The target is the putative catalytic core domain-containing protein of the NTP pyrophosphohydrolase MazG, from Streptomycetaceae.

Target sequence: MWRWLEREQPVGGREGLLLRVLKLSEEVGEVAEAVIGATGQNPRKGTTHTWDDVGAELCDVALTALVALRTLTPEPGRVFAHHLARVADRSLTTDS

Starting minibinder sequence: DDEEELEEELEEIAEEMEELSEEIEEEASQGEVSISLLLKVFAAMMKMNRYGAKLQLSDDPDADDLERKAKRIRKRFLRFIQRALSRA

This is the structural model for those sequences.
Amino acid sequence: MWRWLEREQPVGGREGLLLRVLKLSEEVGEVAEAVIGATGQNPRKGTTHTWDDVGAELCDVALTALVALRTLTPEPGRVFAHHLARVADRSLTTDS
Amino acid sequence: DDEEELEEELEEIAEEMEELSEEIEEEASQGEVSISLLLKVFAAMMKMNRYGAKLQLSDDPDADDLERKAKRIRKRFLRFIQRALSRA
């Protein structure tokens, strides 16, 4: 399975996964910057970002995470949807 | 009034990133990069993220130049590590 993923995946195998995870660390920083800017947390600067900027950075995080997941599965969309269903069940159970 | 402390913190993080860059290049040239070194790289990125947020929240306008510098250093560091790992 691991050799199959490296051979049949266009994304560079284990090293590609590690590079995507490192890229996520940078993108988390970009999300934080956008939120701080959109909420105007620094009165000296005021509002320096829009909520569209926050949305764009979150989309970048999600895309990079899915590309990273693609290194582990040929069907990242199905894996994500399955996990989403499990998370949703836990949330509904907790709320009730 | 805390700009000197912020500058010292940036220099410390940048020096750490420089040392990690050298270690990464050395291990990559030997065809092997340890998991512990990669974790240190990840930790340094997160430290710079926290530092950048501190600058973004600072009352001192001089922190704005440090914020821009920190973002450039982080981006160059990530780019350097990506190149080194791609050659390994």
């Amino acid at each position: 399975m691991w050799r199959w993923l490296e051979r049949e995946q266009p994304v560079g195998g284990r090293e590609g996964l590690l590079l995507r995870v490192l890229k996520l660390s940078e993108e988390v920083g970009e999300v934080a910057e956008a939120v701080i800017g959109a909420t105007g947390q620094n009165p000296r600067k005021g509002t320096t970002h829009t909520w569209d900027d926050v949305g764009a950075e979150l989309c970048d995080v999600a895309l990079t995470a899915l590309v990273a997941l693609r290194t582990l599965t040929p069907e990242p969309g199905r894996v994500f949807a399955h996990h989403l269903a499990r998370v949703a069940d836990r949330s509904l159970t907790t709320d009730s | 009034d805390d700009e000197e402390e912020l500058e010292e913190e940036l220099e410390e993080i940048a020096e750490e990133m420089e040392e990690l860059s050298e270690e990464i290049e050395e291990e990559a040239s030997q065809g092997e990069v340890s998991i512990s070194l990669l974790l240190k790289v990840f930790a340094a990125m997160m430290k710079m993220n926290r530092y950048g947020a501190k600058l973004q929240l600072s009352d001192d306008p001089d922190a704005d130049d440090l914020e821009r510098k920190a973002k450039r250093i982080r981006k160059r560091f990530l780019r350097f590590i990506q190149r080194a790992l791609s050659r390994a």

All structures and outcomes here are computed predictions, not experimental measurements.

Step 1. Suppose the starting binder, our initial working design, carried p.Ala53Asp/p.Gln56Ala. Would it bind the target more poorly?

Prediction: Yes, much more poorly. Both positions lie in binder helix 2. Ala53 only grazes target Ile36, while Gln56 lies against target Glu33 and Ile36 and hydrogen-bonds to the Glu33 backbone. The mutant cannot be placed reliably on the target. Losing the glutamine's hold may contribute, but this pair cannot separate the two effects. Neither mutation is kept.

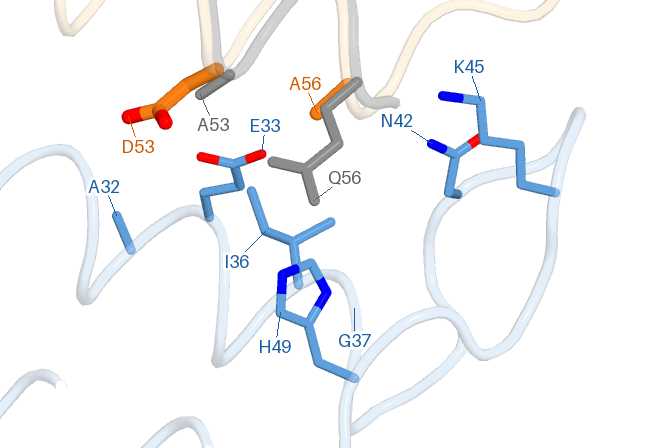
Binder p.Ala53Asp/p.Gln56Ala near target Glu33, Ile36 and Asn42, with old side chains gray, new ones orange and target residues blue. Dashes in these pictures mark polar contacts in a single prediction; the text goes by what most predictions agree on, which may be fewer bonds.

Step 2. If we introduced p.Glu32Ser, should we expect the binder to improve?

Prediction: No, expect no meaningful change. Neither glutamate nor serine makes a lasting target contact from this binder loop, so there appears to be little to gain or lose. Glu32 stays.

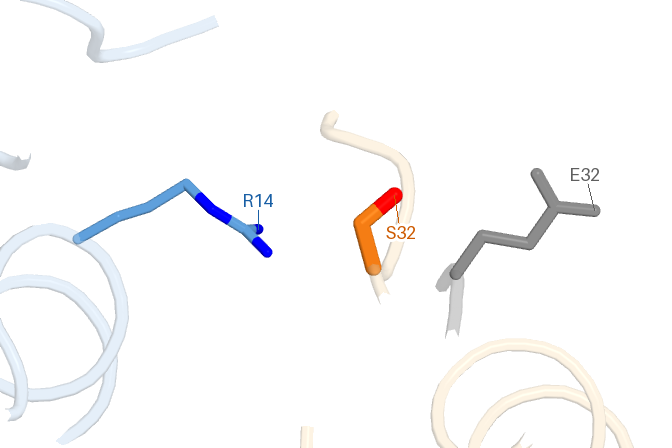
Binder p.Glu32Ser with target Arg14.

Step 3. True or false: p.Gln56Met/p.Lys71Glu weakens binding.

Prediction: True, it becomes weaker. Methionine lacks the amide that binder Gln56 uses for hydrogen bonding. In binder helix 3, Lys71 forms a salt bridge with target Glu33, which a glutamate could repel. Either mutation might be responsible, and the mutant's position on the target is uncertain. Both are discarded.

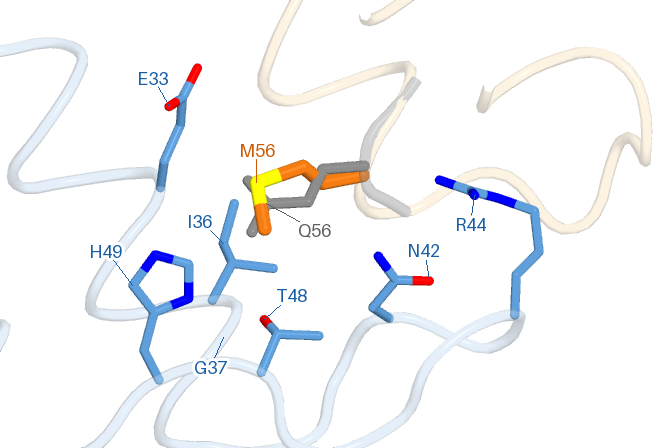
Binder p.Gln56Met near target Glu33, Ile36 and Asn42.

Step 4. Suppose p.Ser58Thr were present. Would binding suffer?

Prediction: Yes, it would. Ser58, in the loop between binder helices 2 and 3, hydrogen-bonds through its backbone to target Asn42 and Arg44. Threonine's branched side chain may disturb the loop shape those bonds need, though there is no dependable model of the mutant complex to confirm this. Ser58 stays.

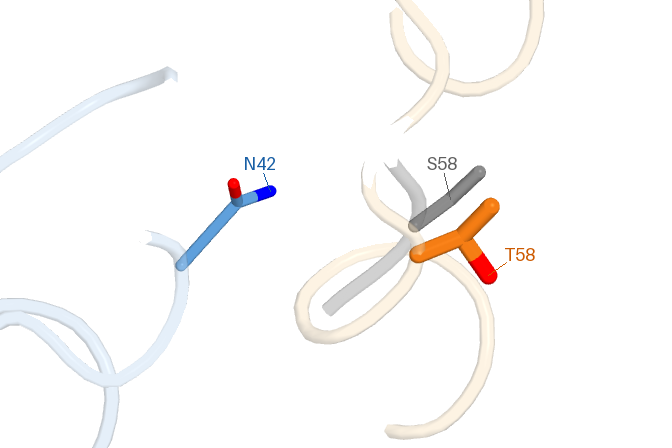
Binder p.Ser58Thr beside target Asn42.

Step 5. Should we expect p.Ala53His to improve the binder?

Prediction: No, expect about the same binding. Where alanine just brushes target Ile36, histidine reaches target Gly29, Ala32, Glu33 and Ile36 and hydrogen-bonds to the Gly29 backbone. Meanwhile, binder Met46 loses contact with target Ser25. There is room for the ring, but the added contacts bring no clear benefit, and Ala53 stays.

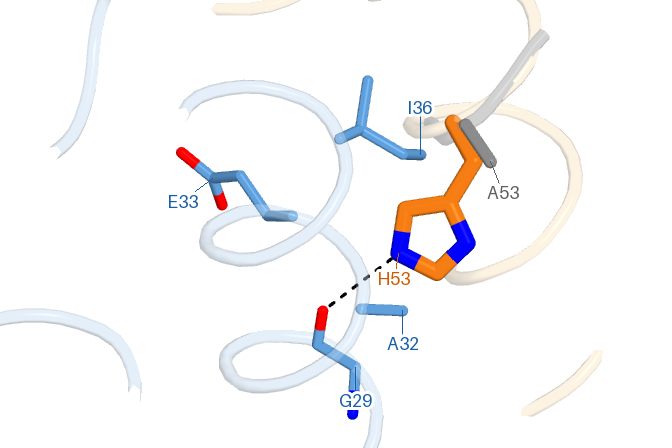
Binder p.Ala53His with target Gly29, Ala32, Glu33 and Ile36.

Step 6. True or false: p.Leu57Thr/p.Ile81Phe makes this a weaker binder.

Prediction: False; binding barely shifts. At the end of binder helix 2, Thr57 keeps leucine's contact with target Ile36 but loses Gln41. In helix 3, Phe81 rests against target Leu19 and Leu22, which isoleucine scarcely reaches. The binder's contacts with the target loop around Arg44 also rearrange. Gains and losses may cancel, and neither mutation is kept.

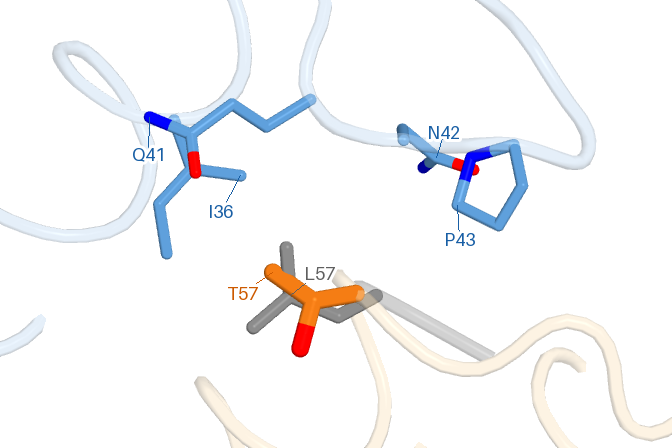
Binder p.Leu57Thr near target Ile36 and Gln41.

Step 7. Suppose the binder carried p.Pro61Gln/p.Leu78Val. Would it bind more poorly?

Prediction: No, about as well as before. At the start of binder helix 3, Gln61 touches target Arg44 just as proline does. Further along, the shorter Val78 retains target Leu22 and Glu26 but loses Lys23. With most of the packing preserved, the pair seems tolerable, but it is not adopted.

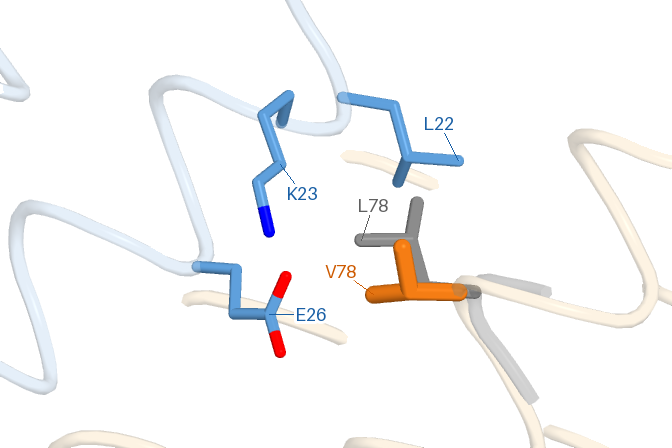
Binder p.Leu78Val facing target Leu22, Lys23 and Glu26.

Step 8. If we introduced p.Asp64Pro, should we expect an improvement?

Prediction: No, expect a decline. Binder Asp64 forms salt bridges with target Arg44 and Lys45. Proline removes the negative charge and may also distort helix 3. Either effect could explain the decline, and the mutant has no well-defined binding position. Asp64 stays.

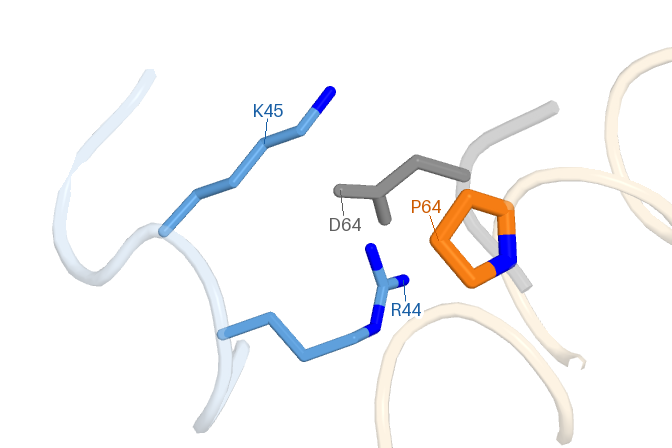
Binder p.Asp64Pro beside target Arg44 and Lys45.

Step 9. True or false: p.Phe42Leu/p.Asp60Tyr weakens binding.

Prediction: False; it hardly changes. In binder helix 2, Leu42 keeps phenylalanine's hydrophobic contact with target Leu22 but loses Ser25. Binder loop position 60 only skims target Arg44, whether aspartate or tyrosine. Nearby backbone bonds to target Asn42 disappear while other contacts form with Pro43 and Arg44, perhaps compensating. The working design is unchanged.

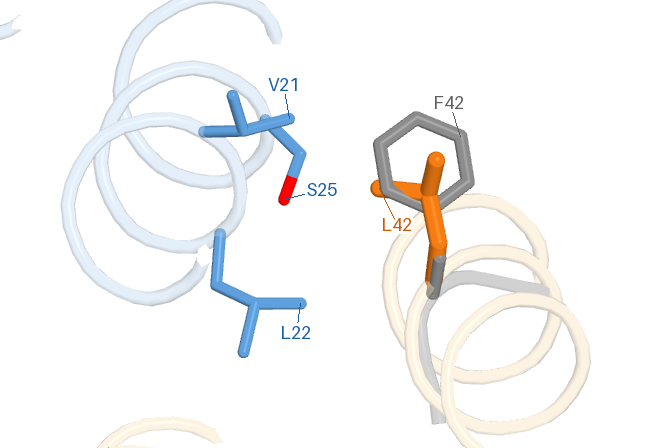
Binder p.Phe42Leu near target Val21, Leu22 and Ser25.

Step 10. Suppose p.Phe42Val/p.Asp59Glu were present. Would this be a poorer binder?

Prediction: No, about as good as before. The small Val42 makes only glancing contact with target Val21 and Ser25, but binder Met45 now touches target Leu22 and Ser25, possibly covering for the missing ring. Binder Glu59 keeps aspartate's backbone hydrogen bond to target Arg44. Neither mutation is carried forward.

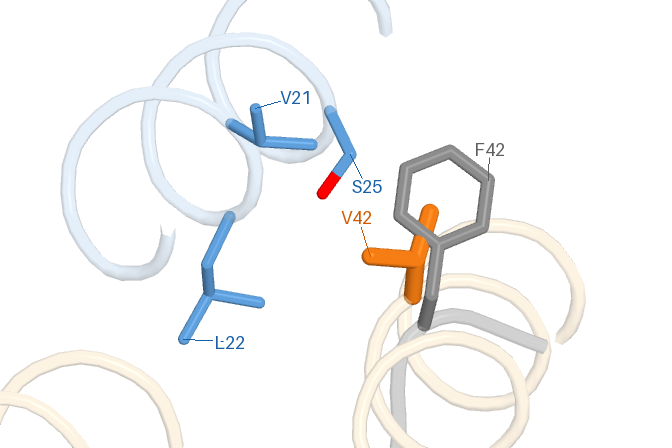
Binder p.Phe42Val with target Val21, Leu22 and Ser25.

Step 11. Would we expect p.Gln56Glu/p.Arg74Leu to improve binding?

Prediction: No, expect it to worsen. Binder Glu56 would replace a neutral amide with a negative charge beside target Glu33. In binder helix 3, Arg74 lies against target Glu26 and forms a salt bridge with Glu30, which leucine cannot do. Both mutations look ill suited to this acidic surface, but their shares are unknown and no reliable bound arrangement emerges. Both are dropped.

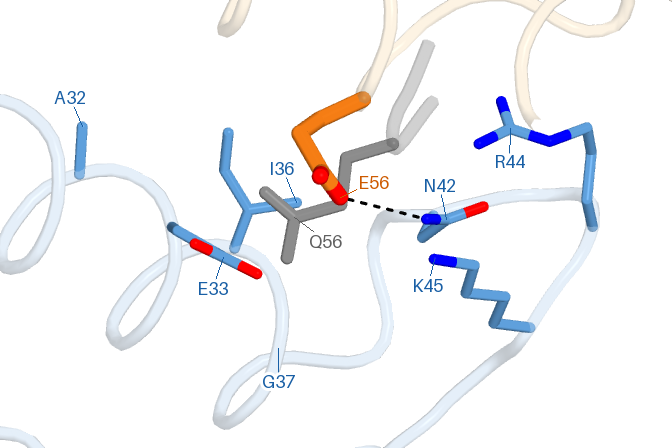
Binder p.Gln56Glu near target Glu33, Ile36 and Asn42.

Step 12. True or false: p.Gln56Lys/p.Lys71Arg makes the binder weaker.

Prediction: True, much weaker. Positive charges near target Glu33 might seem attractive, yet the mutant cannot be positioned with any certainty. Binder Arg71 preserves lysine's charge, so suspicion falls on the loss of Gln56, whose shape and hydrogen bonding may matter more than charge. The pair cannot prove this, and it is discarded.

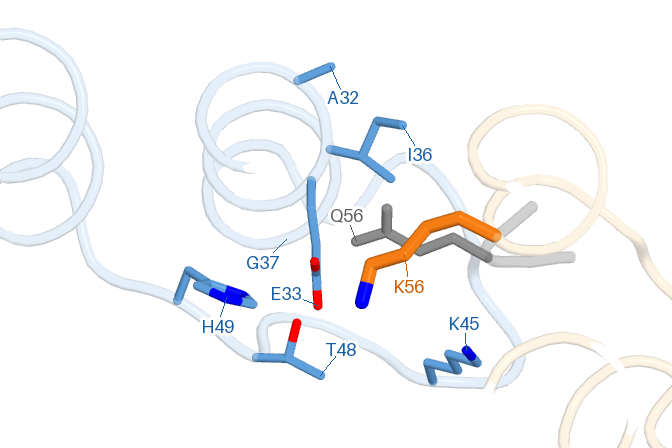
Binder p.Gln56Lys near target Glu33, Ile36 and Lys45.

Step 13. Suppose we made p.Asp60Ser. Would binding be poorer?

Prediction: No, much the same. Serine, like aspartate, has only marginal contact with target Arg44. Neighboring binder residues give up contacts with target Ile36 and Asn42 and gain others with Pro43 and Arg44. Together with step 9, this suggests that the side chain at 60 matters little. Asp60 stays.

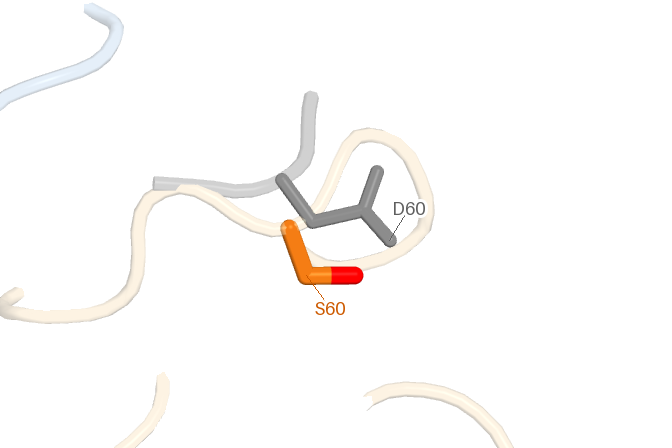
Binder p.Asp60Ser, with no target residue close enough to be drawn.

Step 14. If we introduced p.Val41Ile, should the binder improve?

Prediction: No, expect little difference. Both branched hydrophobic residues meet target Leu22 from binder helix 2, and isoleucine's extra carbon finds no new partner. Val41 stays.

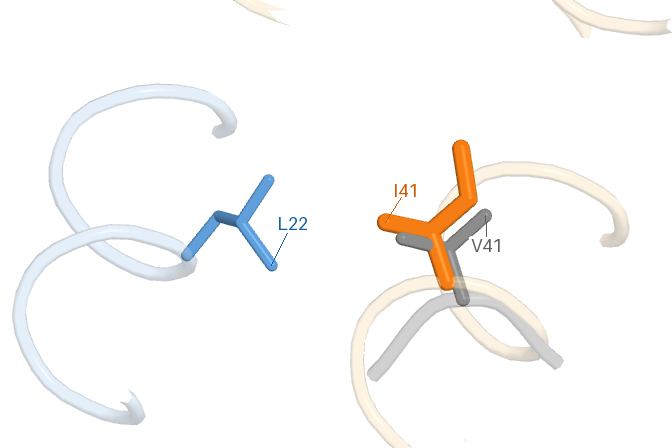
Binder p.Val41Ile beside target Leu22.

Step 15. True or false: p.Asp59Pro/p.Leu78Met weakens binding.

Prediction: False, it becomes stronger. In this model, binder Pro59 lightly touches target Pro43 and Arg44, losing aspartate's backbone bond, and Met78 keeps Leu22 but not Lys23 or Glu26. Binder Glu67 gains a salt bridge with target Arg44 and no longer sits close to the like-charged Glu33. Proline may also steady the loop, but the contacts do not clearly explain the gain, and neither mutation can be credited alone. Both enter the working design.

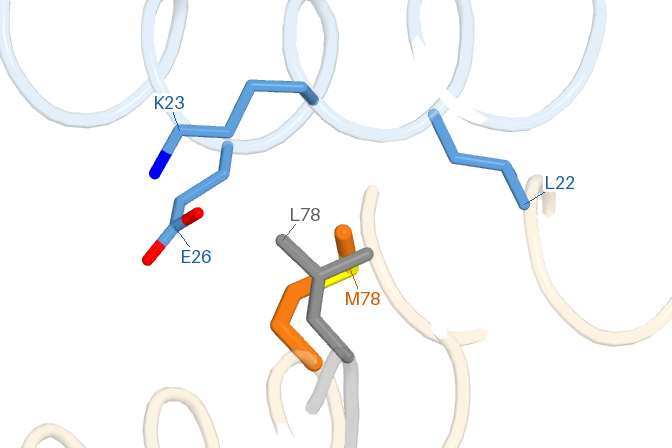
Binder p.Leu78Met with target Leu22, Lys23 and Glu26.

Step 16. Suppose p.Leu38Phe were added. Would the working design become a poorer binder?

Prediction: No, a far better one. Early in binder helix 2, leucine reaches only target Leu18, whereas phenylalanine spans Leu18, Val21 and Leu22. The larger ring probably covers this hydrophobic patch more fully. Binder Ile35 also gains contact with target Leu18, binder Glu32 meets target Arg14, and binder Arg74 adds a salt bridge to target Glu26. Phe38 joins the working design.

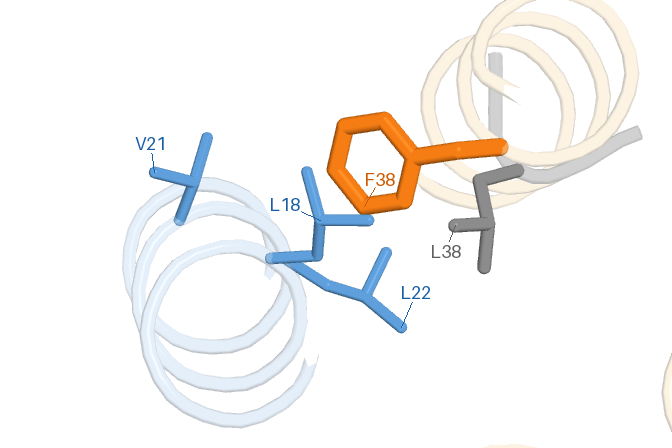
Binder p.Leu38Phe against target Leu18, Val21 and Leu22.

Step 17. If we introduced p.Phe38Trp, should we expect an improvement?

Prediction: No, expect no meaningful change. Tryptophan keeps target Leu18 and Leu22 and trades Val21 for Leu19. Binder Phe42 shifts from target Ser25 toward Leu18 and Leu22, while binder Ile35 loses Leu18. The patch seems to accept either aromatic ring, with extra bulk merely redistributing the packing. Phe38 stays.

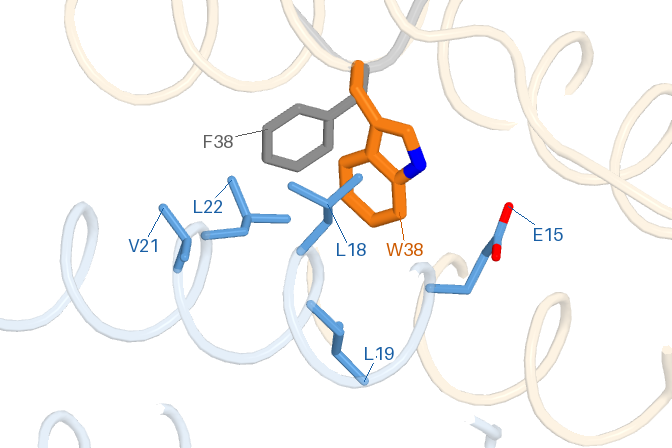
Binder p.Phe38Trp with target Leu18, Leu19, Val21 and Leu22.

Step 18. True or false: p.Gln56Ala on its own weakens the working design's binding.

Prediction: True, and by a large margin. Binder Ala56 still touches target Ile36 and keeps the backbone bond to Asn42, but it loses both the packing against Glu33 and the hydrogen bond to that residue's backbone. This isolates the glutamine side chain as important and fits the declines in steps 1, 3, 11 and 12. Gln56 stays.

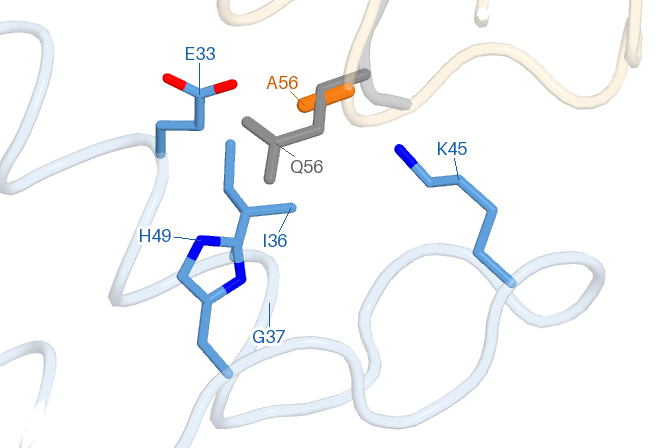
Binder p.Gln56Ala near target Glu33 and Ile36.

Step 19. Suppose p.Lys71Ala were present. Would the binder become poorer?

Prediction: No, about as good as before. Alanine gives up the salt bridge to target Glu33 and makes no stable target contact. The bridge appears dispensable, perhaps because water competes for the charged groups. This adds to the suspicion that position 56 drove the declines in steps 3 and 12. Lys71 stays.

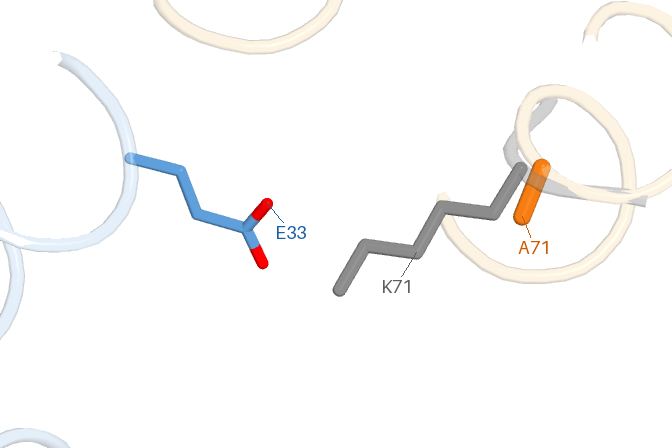
Binder p.Lys71Ala near target Glu33.

The best design overall carries p.Leu38Phe/p.Asp59Pro/p.Leu78Met and is predicted to bind far better than the starting binder.

Final sequence: DDEEELEEELEEIAEEMEELSEEIEEEASQGEVSISLFLKVFAAMMKMNRYGAKLQLSPDPDADDLERKAKRIRKRFMRFIQRALSRA

Its interface is modelled with confidence. In this model, binder Pro59 has a backbone bond to target Arg44, Met78 reaches target Lys23 and Glu26, and binder Glu67 again lies near target Glu33, so the contact shifts in step 15 deserve caution.

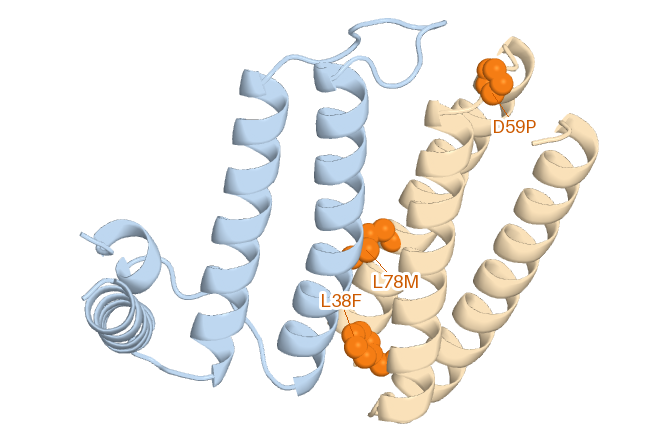
The final complex, with the target pale blue, the binder pale orange and side chains that differ from the start as orange spheres.

The predictions favor an aromatic side chain at binder position 38, phenylalanine or tryptophan, over the target's hydrophobic patch around Leu18 and Leu22. The surrounding binder positions 41, 42, 78 and 81 accept varied hydrophobic residues. They also favor glutamine at binder position 56, lying against target Glu33 and Ile36 and hydrogen-bonding to the Glu33 backbone. Every variant lacking it is predicted to bind worse.

Facing the target loop at Asn42, Arg44 and Lys45, the predictions favor binder Ser58 for its backbone bonds and Asp64 for its salt bridges, with Pro59 and Met78 supported only as a pair. Binder Arg74 complements target Glu26 and Glu30, though its contribution is never isolated, while the side chains at binder positions 60 and 71 seem to matter little. The changes they argue against are replacing Gln56, putting threonine at 58 or proline at 64, and returning to the smaller leucine at 38.